# Side-chain swaps in a minibinder against a DeoR-type HTH protein

A surface made largely of alanine, proline, leucine and methionine offers few hydrogen bonds or charges to hold a partner in register. This was the problem posed by the site on the target, an HTH DeoR-type domain-containing protein from Actinomycetes. The binder was a 63-residue minibinder that met the site with two helices.

Target sequence: MERQHYLIERLSASRGRLTHRRLADELGVTERTIARDIERLTHSGVPITVVPRRGGGATIEDIAPTGLIELNLPEIAVLMASLAAVGPTVSESATSAMNKLATALASSARAR

Starting binder sequence: HKTREEQDIEALENGKAVLKARLAQVIAMGDSPKNKKEISQLKKWIKTYEDILAILYKELAAQ

A model of the two together, with the target as the first chain:
């Protein structure tokens, strides 16, 4: 009970960079115990995202999940052009979105 | 009709044209700190488009 309250508070305060190993070290328990606790919290409806274990590490994201979208190269190009026509520096969010789209555009071209 | 490569190039060329049109518009608005920041960012994004287009044209020519 007390450990699960700690997990909720710790995950809520973090920016989604907590691993099972780090949590296990902080609480003096095994990673398996942390995984079991996370499974119980998820079953109870706490919105916890666990990175797939295949190919290595796991990361526990915070309770406030971020959105993910998949875009291909033409979609990214169109979104950037549309945002530029409106005024891409109108706000910090518009500027941040443009920079993320530009990075994704470059990555999409190399993934060919 | 169009291949995937031709569609990608067309999307980037169209987008670059819109970015350049916005750049010209902001330059015409005058030399304010806000406009200088937008000009700098627009030039950076246009360069990204140009770099990617160069890659795509090179790949198209290699076919």
């Amino acid at each position: 009970m007390e450990r699960q309250h700690y997990l909720i508070e710790r995950l809520s305060a973090s920016r989604g960079r907590l691993t099972h190993r780090r949590l296990a070290d902080e609480l003096g328990v095994t990673e398996r115990t942390i995984a079991r606790d996370i499974e119980r919290l998820t079953h109870s409806g706490v919105p916890i995202t666990v990175v797939p274990r295949r190919g290595g590490g796991a990361t526990i994201e915070d309770i406030a999940p971020t959105g993910l979208i998949e875009l291909n190269l033409p979609e990214i190009a169109v979104l950037m052009a549309s945002l530029a026509a409106v005024g891409p520096t109108v706000s910090e969010s518009a500027t941040s979105a443009m920079n993320k789209l530009a990075t994704a555009l470059a990555s999409s071209a190399r993934a060919r | 009709h169009k291949t995937r490569e031709e569609q990608d190039i067309e999307a980037l060329e169209n987008g670059k044209a819109v970015l350049k049109a916005r750049l010209a518009q902001v330059i015409a608005m005058g030399d304010s700190p806000k406009n200088k920041k937008e000009i700098s960012q627009l030039k950076k994004w246009i360069k990204t488009y140009e770099d990617i287009l160069a890659i795509l044209y090179k790949e198209l020519a290699a076919q």

All structures and outcomes described here were predicted by computation, and none was tested experimentally. Each variant was made from the best design so far, called the baseline, and compared with it.

## 1. W45Y

The W45Y swap altered the binder's second helix, where Trp45 lay against target Met80, Pro88 and Met98 and hydrogen-bonded to Asn99. On this prediction, W45Y would leave binding about the same, and Trp45 was kept.

Tyr45 touched target Met80, Met98 and Ala102 but lacked the hydrogen bond. Binder Thr48 gained target Leu105, while binder Glu38 lost target Thr89, so gains and losses may have cancelled.

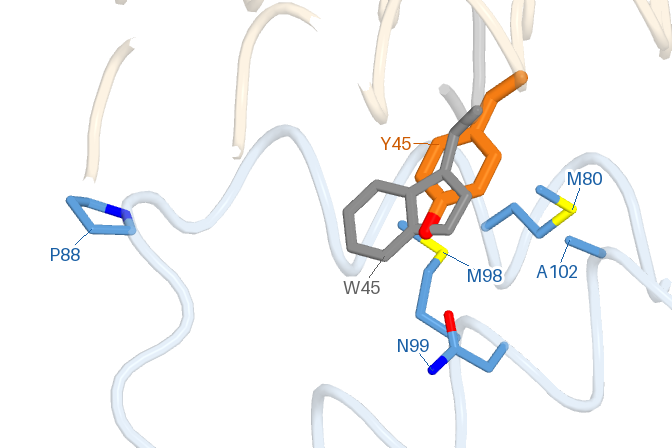
W45Y beside target Met80, Pro88, Met98, Asn99 and Ala102, with the old side chain gray, the new one orange and target residues blue. Only one of the repeated predictions is pictured each time, with dashes for its possible hydrogen bonds; the text counts only contacts that most of the models share.

## 2. D8I and E59Y

This variant replaced two binder acids: Asp8, which rested on target Leu73 and Pro74, and Glu59, which formed a salt bridge with target Arg112. The predicted effect of D8I with E59Y was weaker binding, and neither was retained.

The binder could not be placed reliably. Removing negative charge near the arginine may have mattered, but the two swaps were not separated.

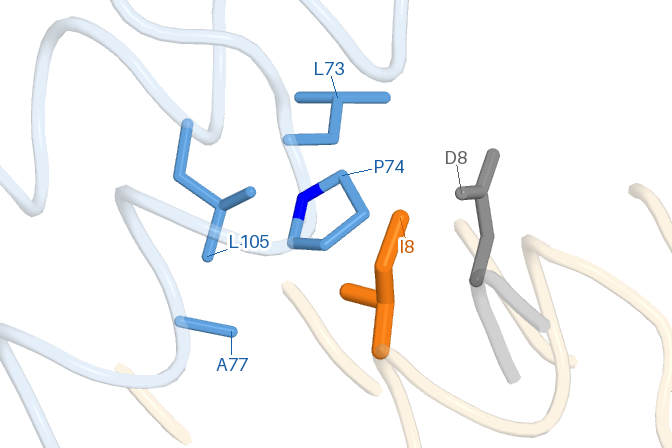
D8I with target Leu73, Pro74, Ala77 and Leu105.

## 3. E5I

Glu5, on the binder's first helix, also formed a salt bridge with target Arg112 and was changed to isoleucine. In the E5I variant, the binder's predicted hold on the target was essentially unchanged, so the baseline stood.

Ile5 only grazed the arginine. This salt bridge appeared dispensable, perhaps because binder Glu59 could pair with the same residue.

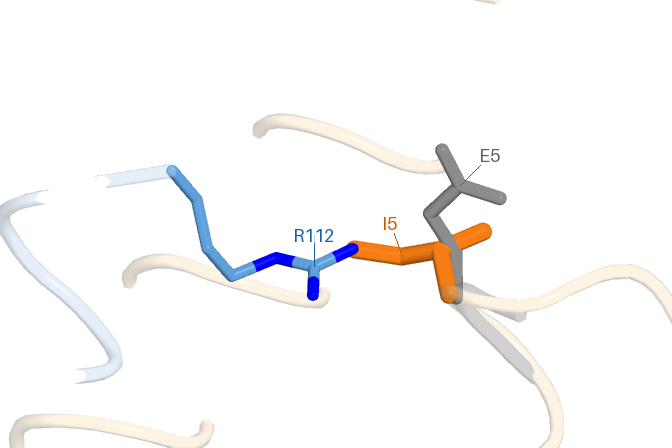
E5I next to target Arg112.

## 4. E5L

E5L replaced the same binder glutamate, a partner of target Arg112, with leucine. Next to the baseline, this variant was predicted to bind about equally well, and it was not adopted.

Leu5 made no consistent target contact, and binder Glu38 came away from target Pro88. The result again suggested that position 5 contributed little.

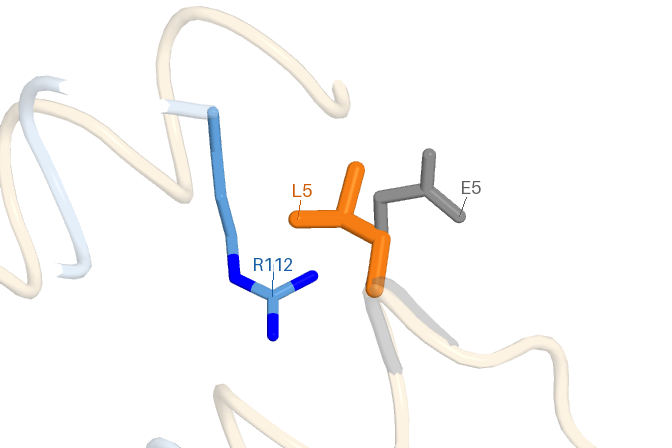
E5L next to target Arg112.

## 5. R22M

Binder Arg22, which leaned on target Ala84 from the first helix, became methionine. On this prediction, R22M would make binding weaker, and the arginine stayed.

No dependable bound arrangement emerged. Methionine preserves a long nonpolar stem, so the loss suggested a role for arginine's charged tip or greater reach, although no salt bridge to the target had been seen there.

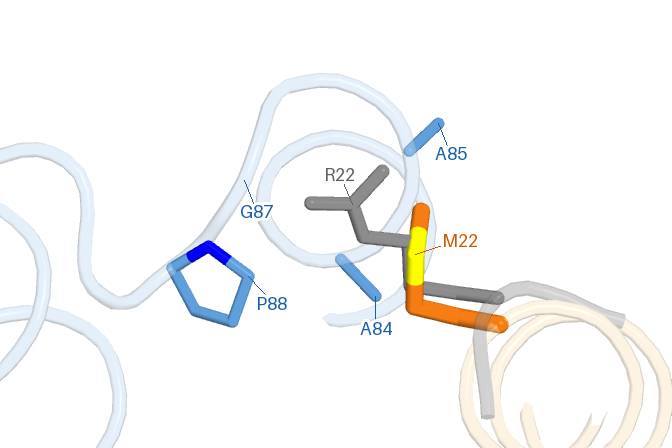
R22M with target Ala84, Ala85, Gly87 and Pro88.

## 6. V18A

V18A trimmed binder Val18, a first-helix residue in contact with target Ala81. The computed effect was stronger binding, and the variant became the baseline.

Ala18 still met Ala81. Binder Arg22 gained target Pro88, while binder Tyr49 lost both its packing and its backbone hydrogen bond with target Ala77. Alanine is smaller than valine and favors helices more, and either property could have helped the first helix settle against the target.

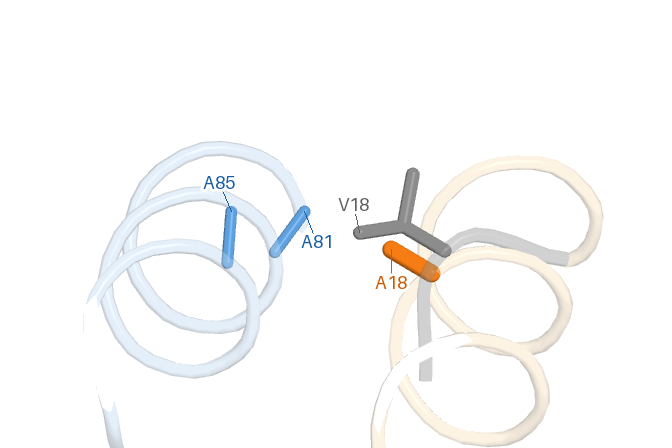
V18A facing target Ala81 and Ala85.

## 7. A18L

The binder's new Ala18, opposite target Ala81, was enlarged to leucine. In the A18L variant, the modelled hold on the target was far weaker, and alanine was retained.

The complex was too uncertain to assign contacts. With alanine ahead of valine and leucine well behind alanine, limited room was the simplest explanation.

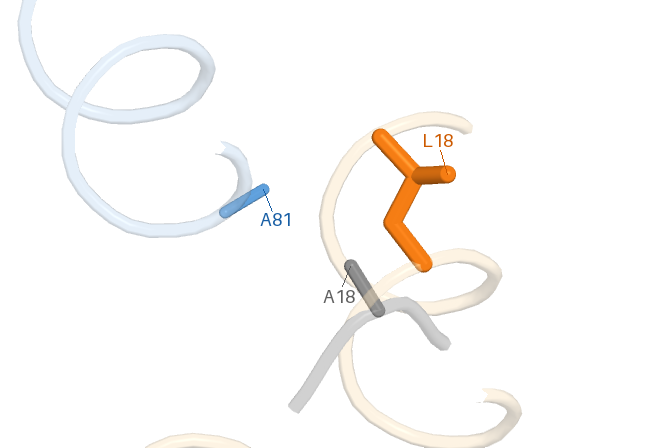
A18L facing target Ala81.

## 8. R4I and E38K

R4I changed binder Arg4, which brushed target Arg112. E38K reversed the charge of second-helix Glu38, which contacted target Pro88 and Thr89 and hydrogen-bonded to the latter. Next to the baseline, this variant was predicted to bind far worse, and both swaps were dropped.

No reliable placement was obtained. A charged lysine cannot accept a hydrogen bond as glutamate can, which may have loosened the grip on the target loop, but R4I could also have contributed.

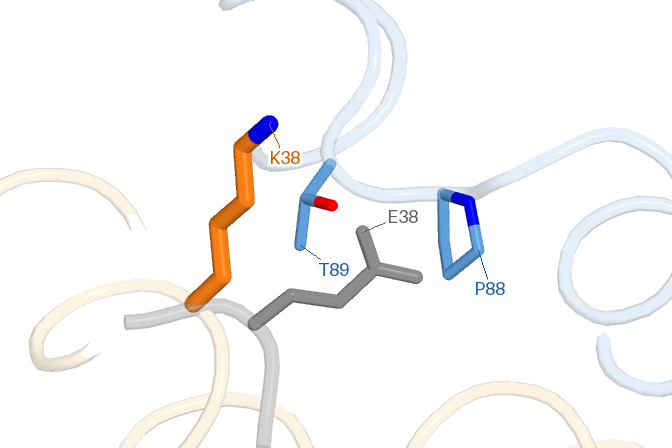
E38K beside target Pro88 and Thr89.

## 9. E59K

Binder Glu59, near the end of the second helix, only skimmed target Arg112 in this baseline and was swapped for lysine. On this prediction, E59K would weaken binding, so glutamate remained.

Lys59 touched the arginine just as lightly, and contacts alone did not explain the loss. Repulsion between like charges, which needs no close packing, was a plausible cause.

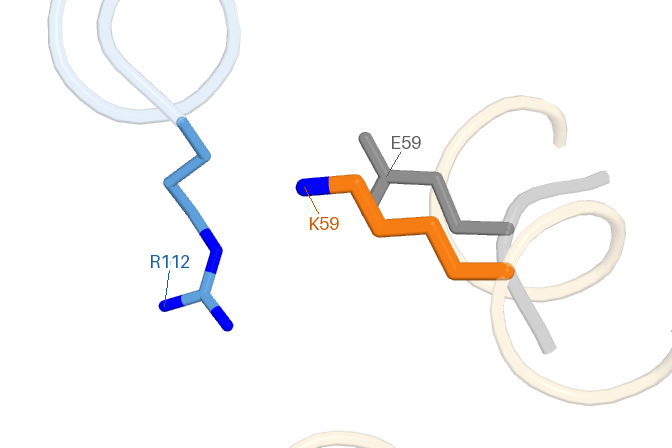
E59K near target Arg112.

## 10. L19F

L19F put an aromatic ring in place of binder Leu19, a first-helix residue in marginal contact with target Ala84 and Met98. The predicted effect was much weaker binding, and the baseline was unchanged.

The binder's position became uncertain. Light contact apparently did not imply spare room, and the rigid ring may have crowded the interface.

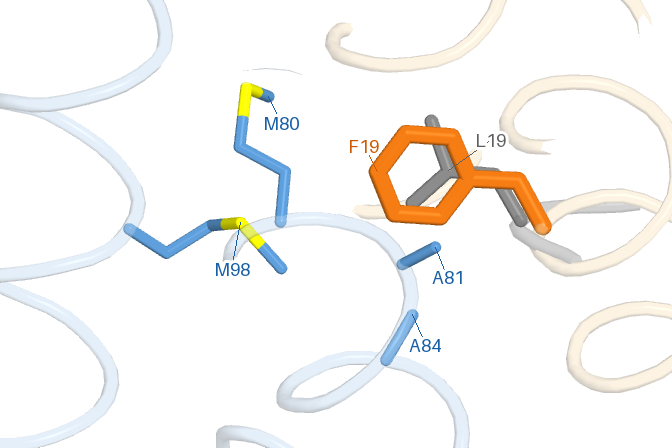
L19F among target Met80, Ala81, Ala84 and Met98.

## 11. Y49F

Y49F removed the hydroxyl from binder Tyr49, which sat against target Met80 and Leu105 from the second helix. In this variant, the binder's computed hold on the target was stronger, and the swap was carried forward.

Phe49 kept both contacts and added target Ala77. Binder Leu19 settled onto target Ala84, while binder Ile52 left target Ala106. The hydroxyl had already lost its hydrogen bond to the target with V18A, so removing it probably spared the cost of burying an unpaired polar group.

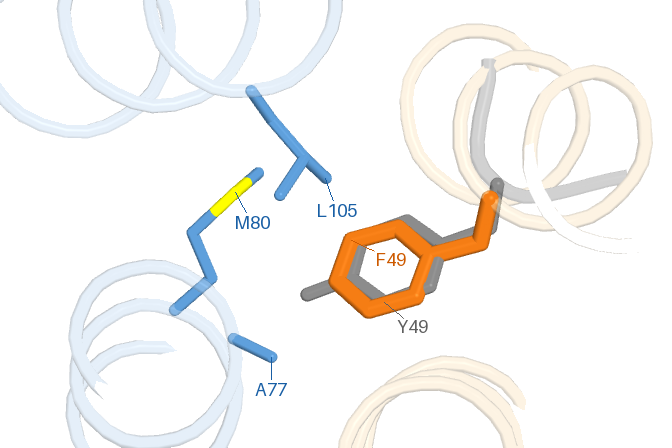
Y49F with target Ala77, Met80 and Leu105.

## 12. I52A

Binder Ile52, one helical turn along, lay against target Leu105 and Ala109 and was shortened to alanine. Next to the baseline, the I52A variant was predicted to bind better, and it became the new baseline.

Ala52 scarcely reached either residue, and binder Leu12 lost target Leu73. However, binder Thr48 gained target Ala102 and Leu105, and binder Ile55 gained target Ala109. The isoleucine may have acted as a spacer that kept its neighbors off the target helix.

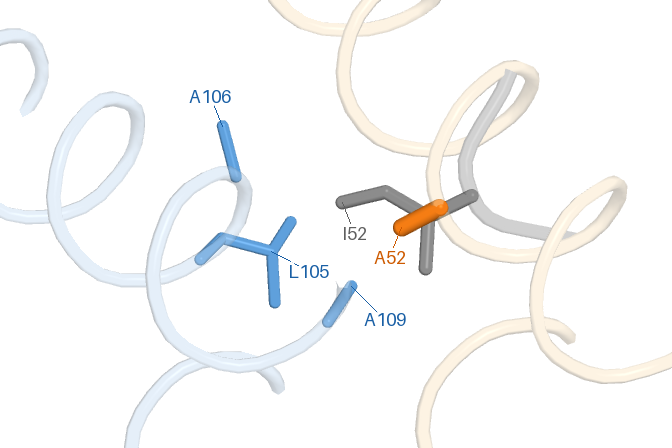
I52A opposite target Leu105, Ala106 and Ala109.

## 13. L12F and E59A

L12F enlarged binder Leu12, which contacted target Leu105 from the first helix. E59A removed binder Glu59, which in this baseline formed a salt bridge with target Arg112. On this prediction, the pair would make binding far weaker, and it was discarded.

The model gave no trustworthy complex. Crowding by the ring, loss of the salt bridge or both could have been responsible.

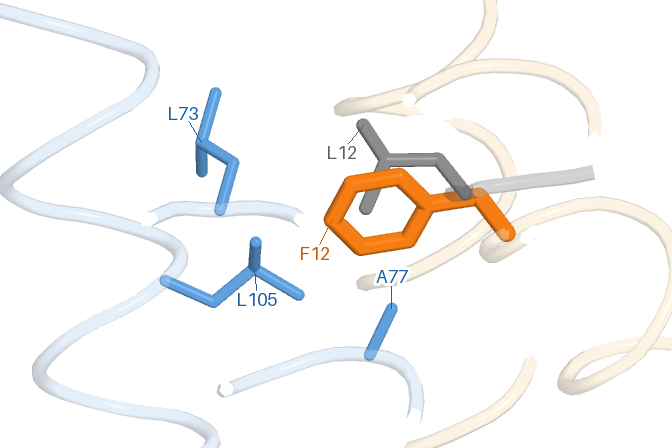
L12F with target Leu73, Ala77 and Leu105.

## 14. L42Q

Binder Leu42, on the second helix, lightly touched target Pro88 and was replaced by polar glutamine. The modelled effect of L42Q was weaker binding, so leucine was kept.

Gln42 grazed target Ala84 and Pro88, while binder Arg22 and Glu38 both lost their packing against that proline. The leucine may have served as a nonpolar support that positioned those side chains.

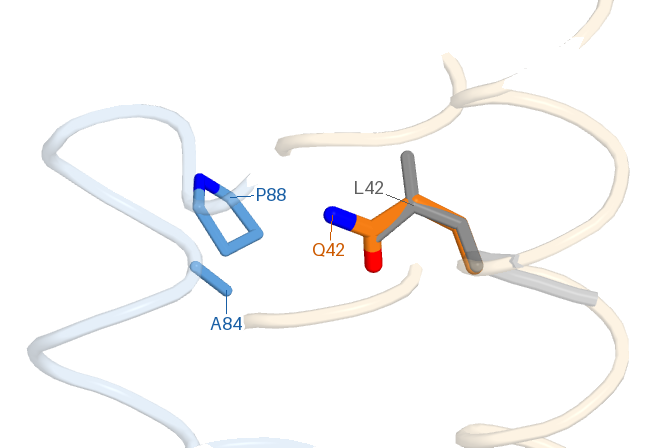
L42Q near target Ala84 and Pro88.

## 15. L19F

L19F was tried on a baseline that now carried Y49F and I52A, in which binder Leu19 rested on target Ala84. In this variant, the binder's predicted hold was far weaker, and Leu19 stayed.

Phe19 contacted target Met80, Ala84 and Met98, and binder Leu12 regained target Leu73. Yet binder Arg22 and Glu38 lost target Pro88, and binder Trp45 lost target Met80. The ring seemed to make its contacts at its neighbors' expense, consistent with crowding in both backgrounds.

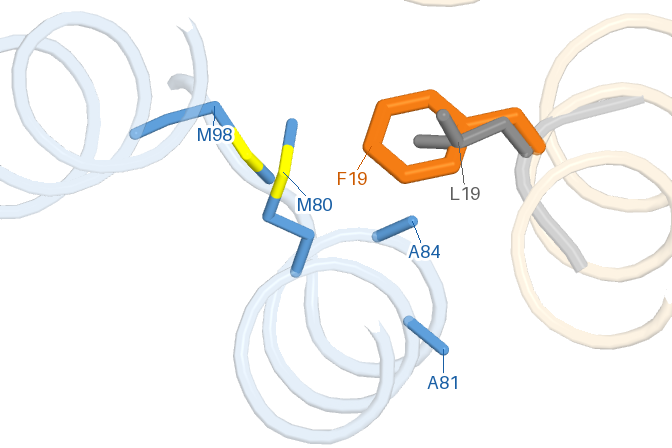
L19F with target Met80, Ala81, Ala84 and Met98.

## 16. G15A and A18V

These swaps added bulk to the binder's first helix, where Gly15 was in slight contact with target Ala77 and Ala81, and Ala18 sat against the latter. Next to the baseline, the variant was predicted to bind about equally well, and neither swap was adopted.

Ala15 met target Ala77, Val18 kept target Ala81, and binder Leu12 recovered target Leu73. Since valine had earlier fared worse than alanine, G15A may have offset a penalty, but it was not tested alone.

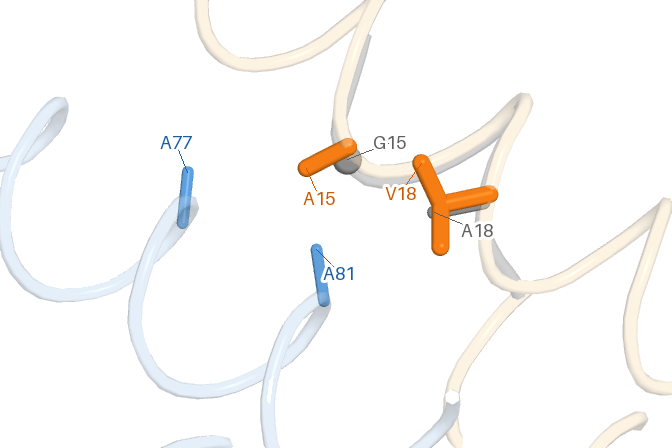
G15A and A18V facing target Ala77 and Ala81.

## 17. E5L and Q41L

Leucine replaced both binder Glu5, by now only brushing target Arg112, and second-helix Gln41, which skimmed target Thr89 and Thr95. On this prediction, E5L with Q41L would make binding stronger, and both were kept.

Leu5 touched target Arg112 only lightly, as Leu41 did target Thr89, Thr95 and Asn99. Binder Lys44 gained a hydrogen bond to that asparagine. E5L alone had been neutral, which hinted at Q41L, but that comparison used an earlier baseline. The leucines' own contacts did not explain the gain.

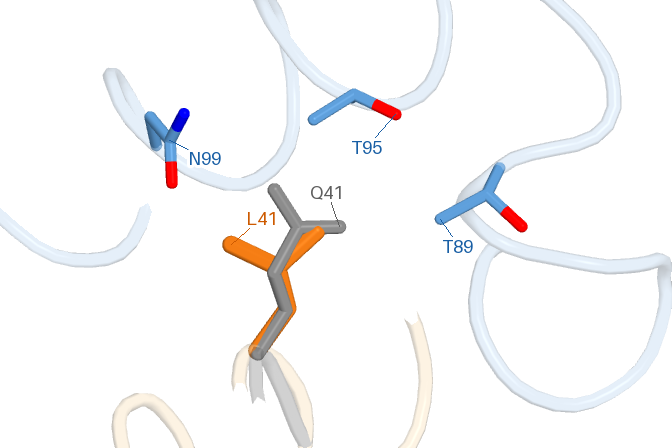
Q41L beside target Thr89, Thr95 and Asn99.

## The final design and the target's preferences

The best design carried E5L, V18A, Q41L, Y49F and I52A. It was predicted to bind far better than the start, with a confidently modelled interface.

Final binder sequence: HKTRLEQDIEALENGKAALKARLAQVIAMGDSPKNKKEISLLKKWIKTFEDALAILYKELAAQ

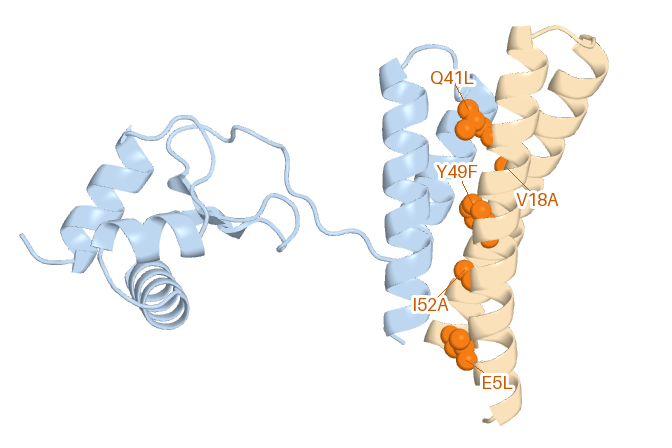
The whole final complex, with the target pale blue, the binder pale orange and side chains that differ from the start as orange spheres.

The predictions favored a nonpolar center built on two aromatic residues. Binder Trp45 covered target Met80, Pro88 and Met98, with tyrosine an acceptable substitute, while binder Phe49 covered target Ala77, Met80 and Leu105 and did better without a hydroxyl. Where the binder faced target Ala81 and Ala109, alanine was favored at positions 18 and 52, the latter apparently letting binder Thr48 and Ile55 engage. Leucine suited binder positions 19 and 42, and was retained at 12.

Around this center, the favored design kept polar side chains. Binder Arg22 lay against target Ala84 and Pro88, binder Glu38 and Lys44 hydrogen-bonded to target Thr89 and Asn99 respectively, and binder Asp8 and Glu59 paired with target Arg112. Binder position 5 tolerated nonpolar residues, and leucines at 5 and 41 were favored together.

The predictions argued against leucine at binder position 18, phenylalanine at 19, methionine at 22, glutamine at 42 and lysine at 59. Evidence against changing binder Asp8, Leu12 and Glu38 came only from paired swaps and was less certain. Overall, the modelled site favored a close fit across both helices over extra bulk at any one position.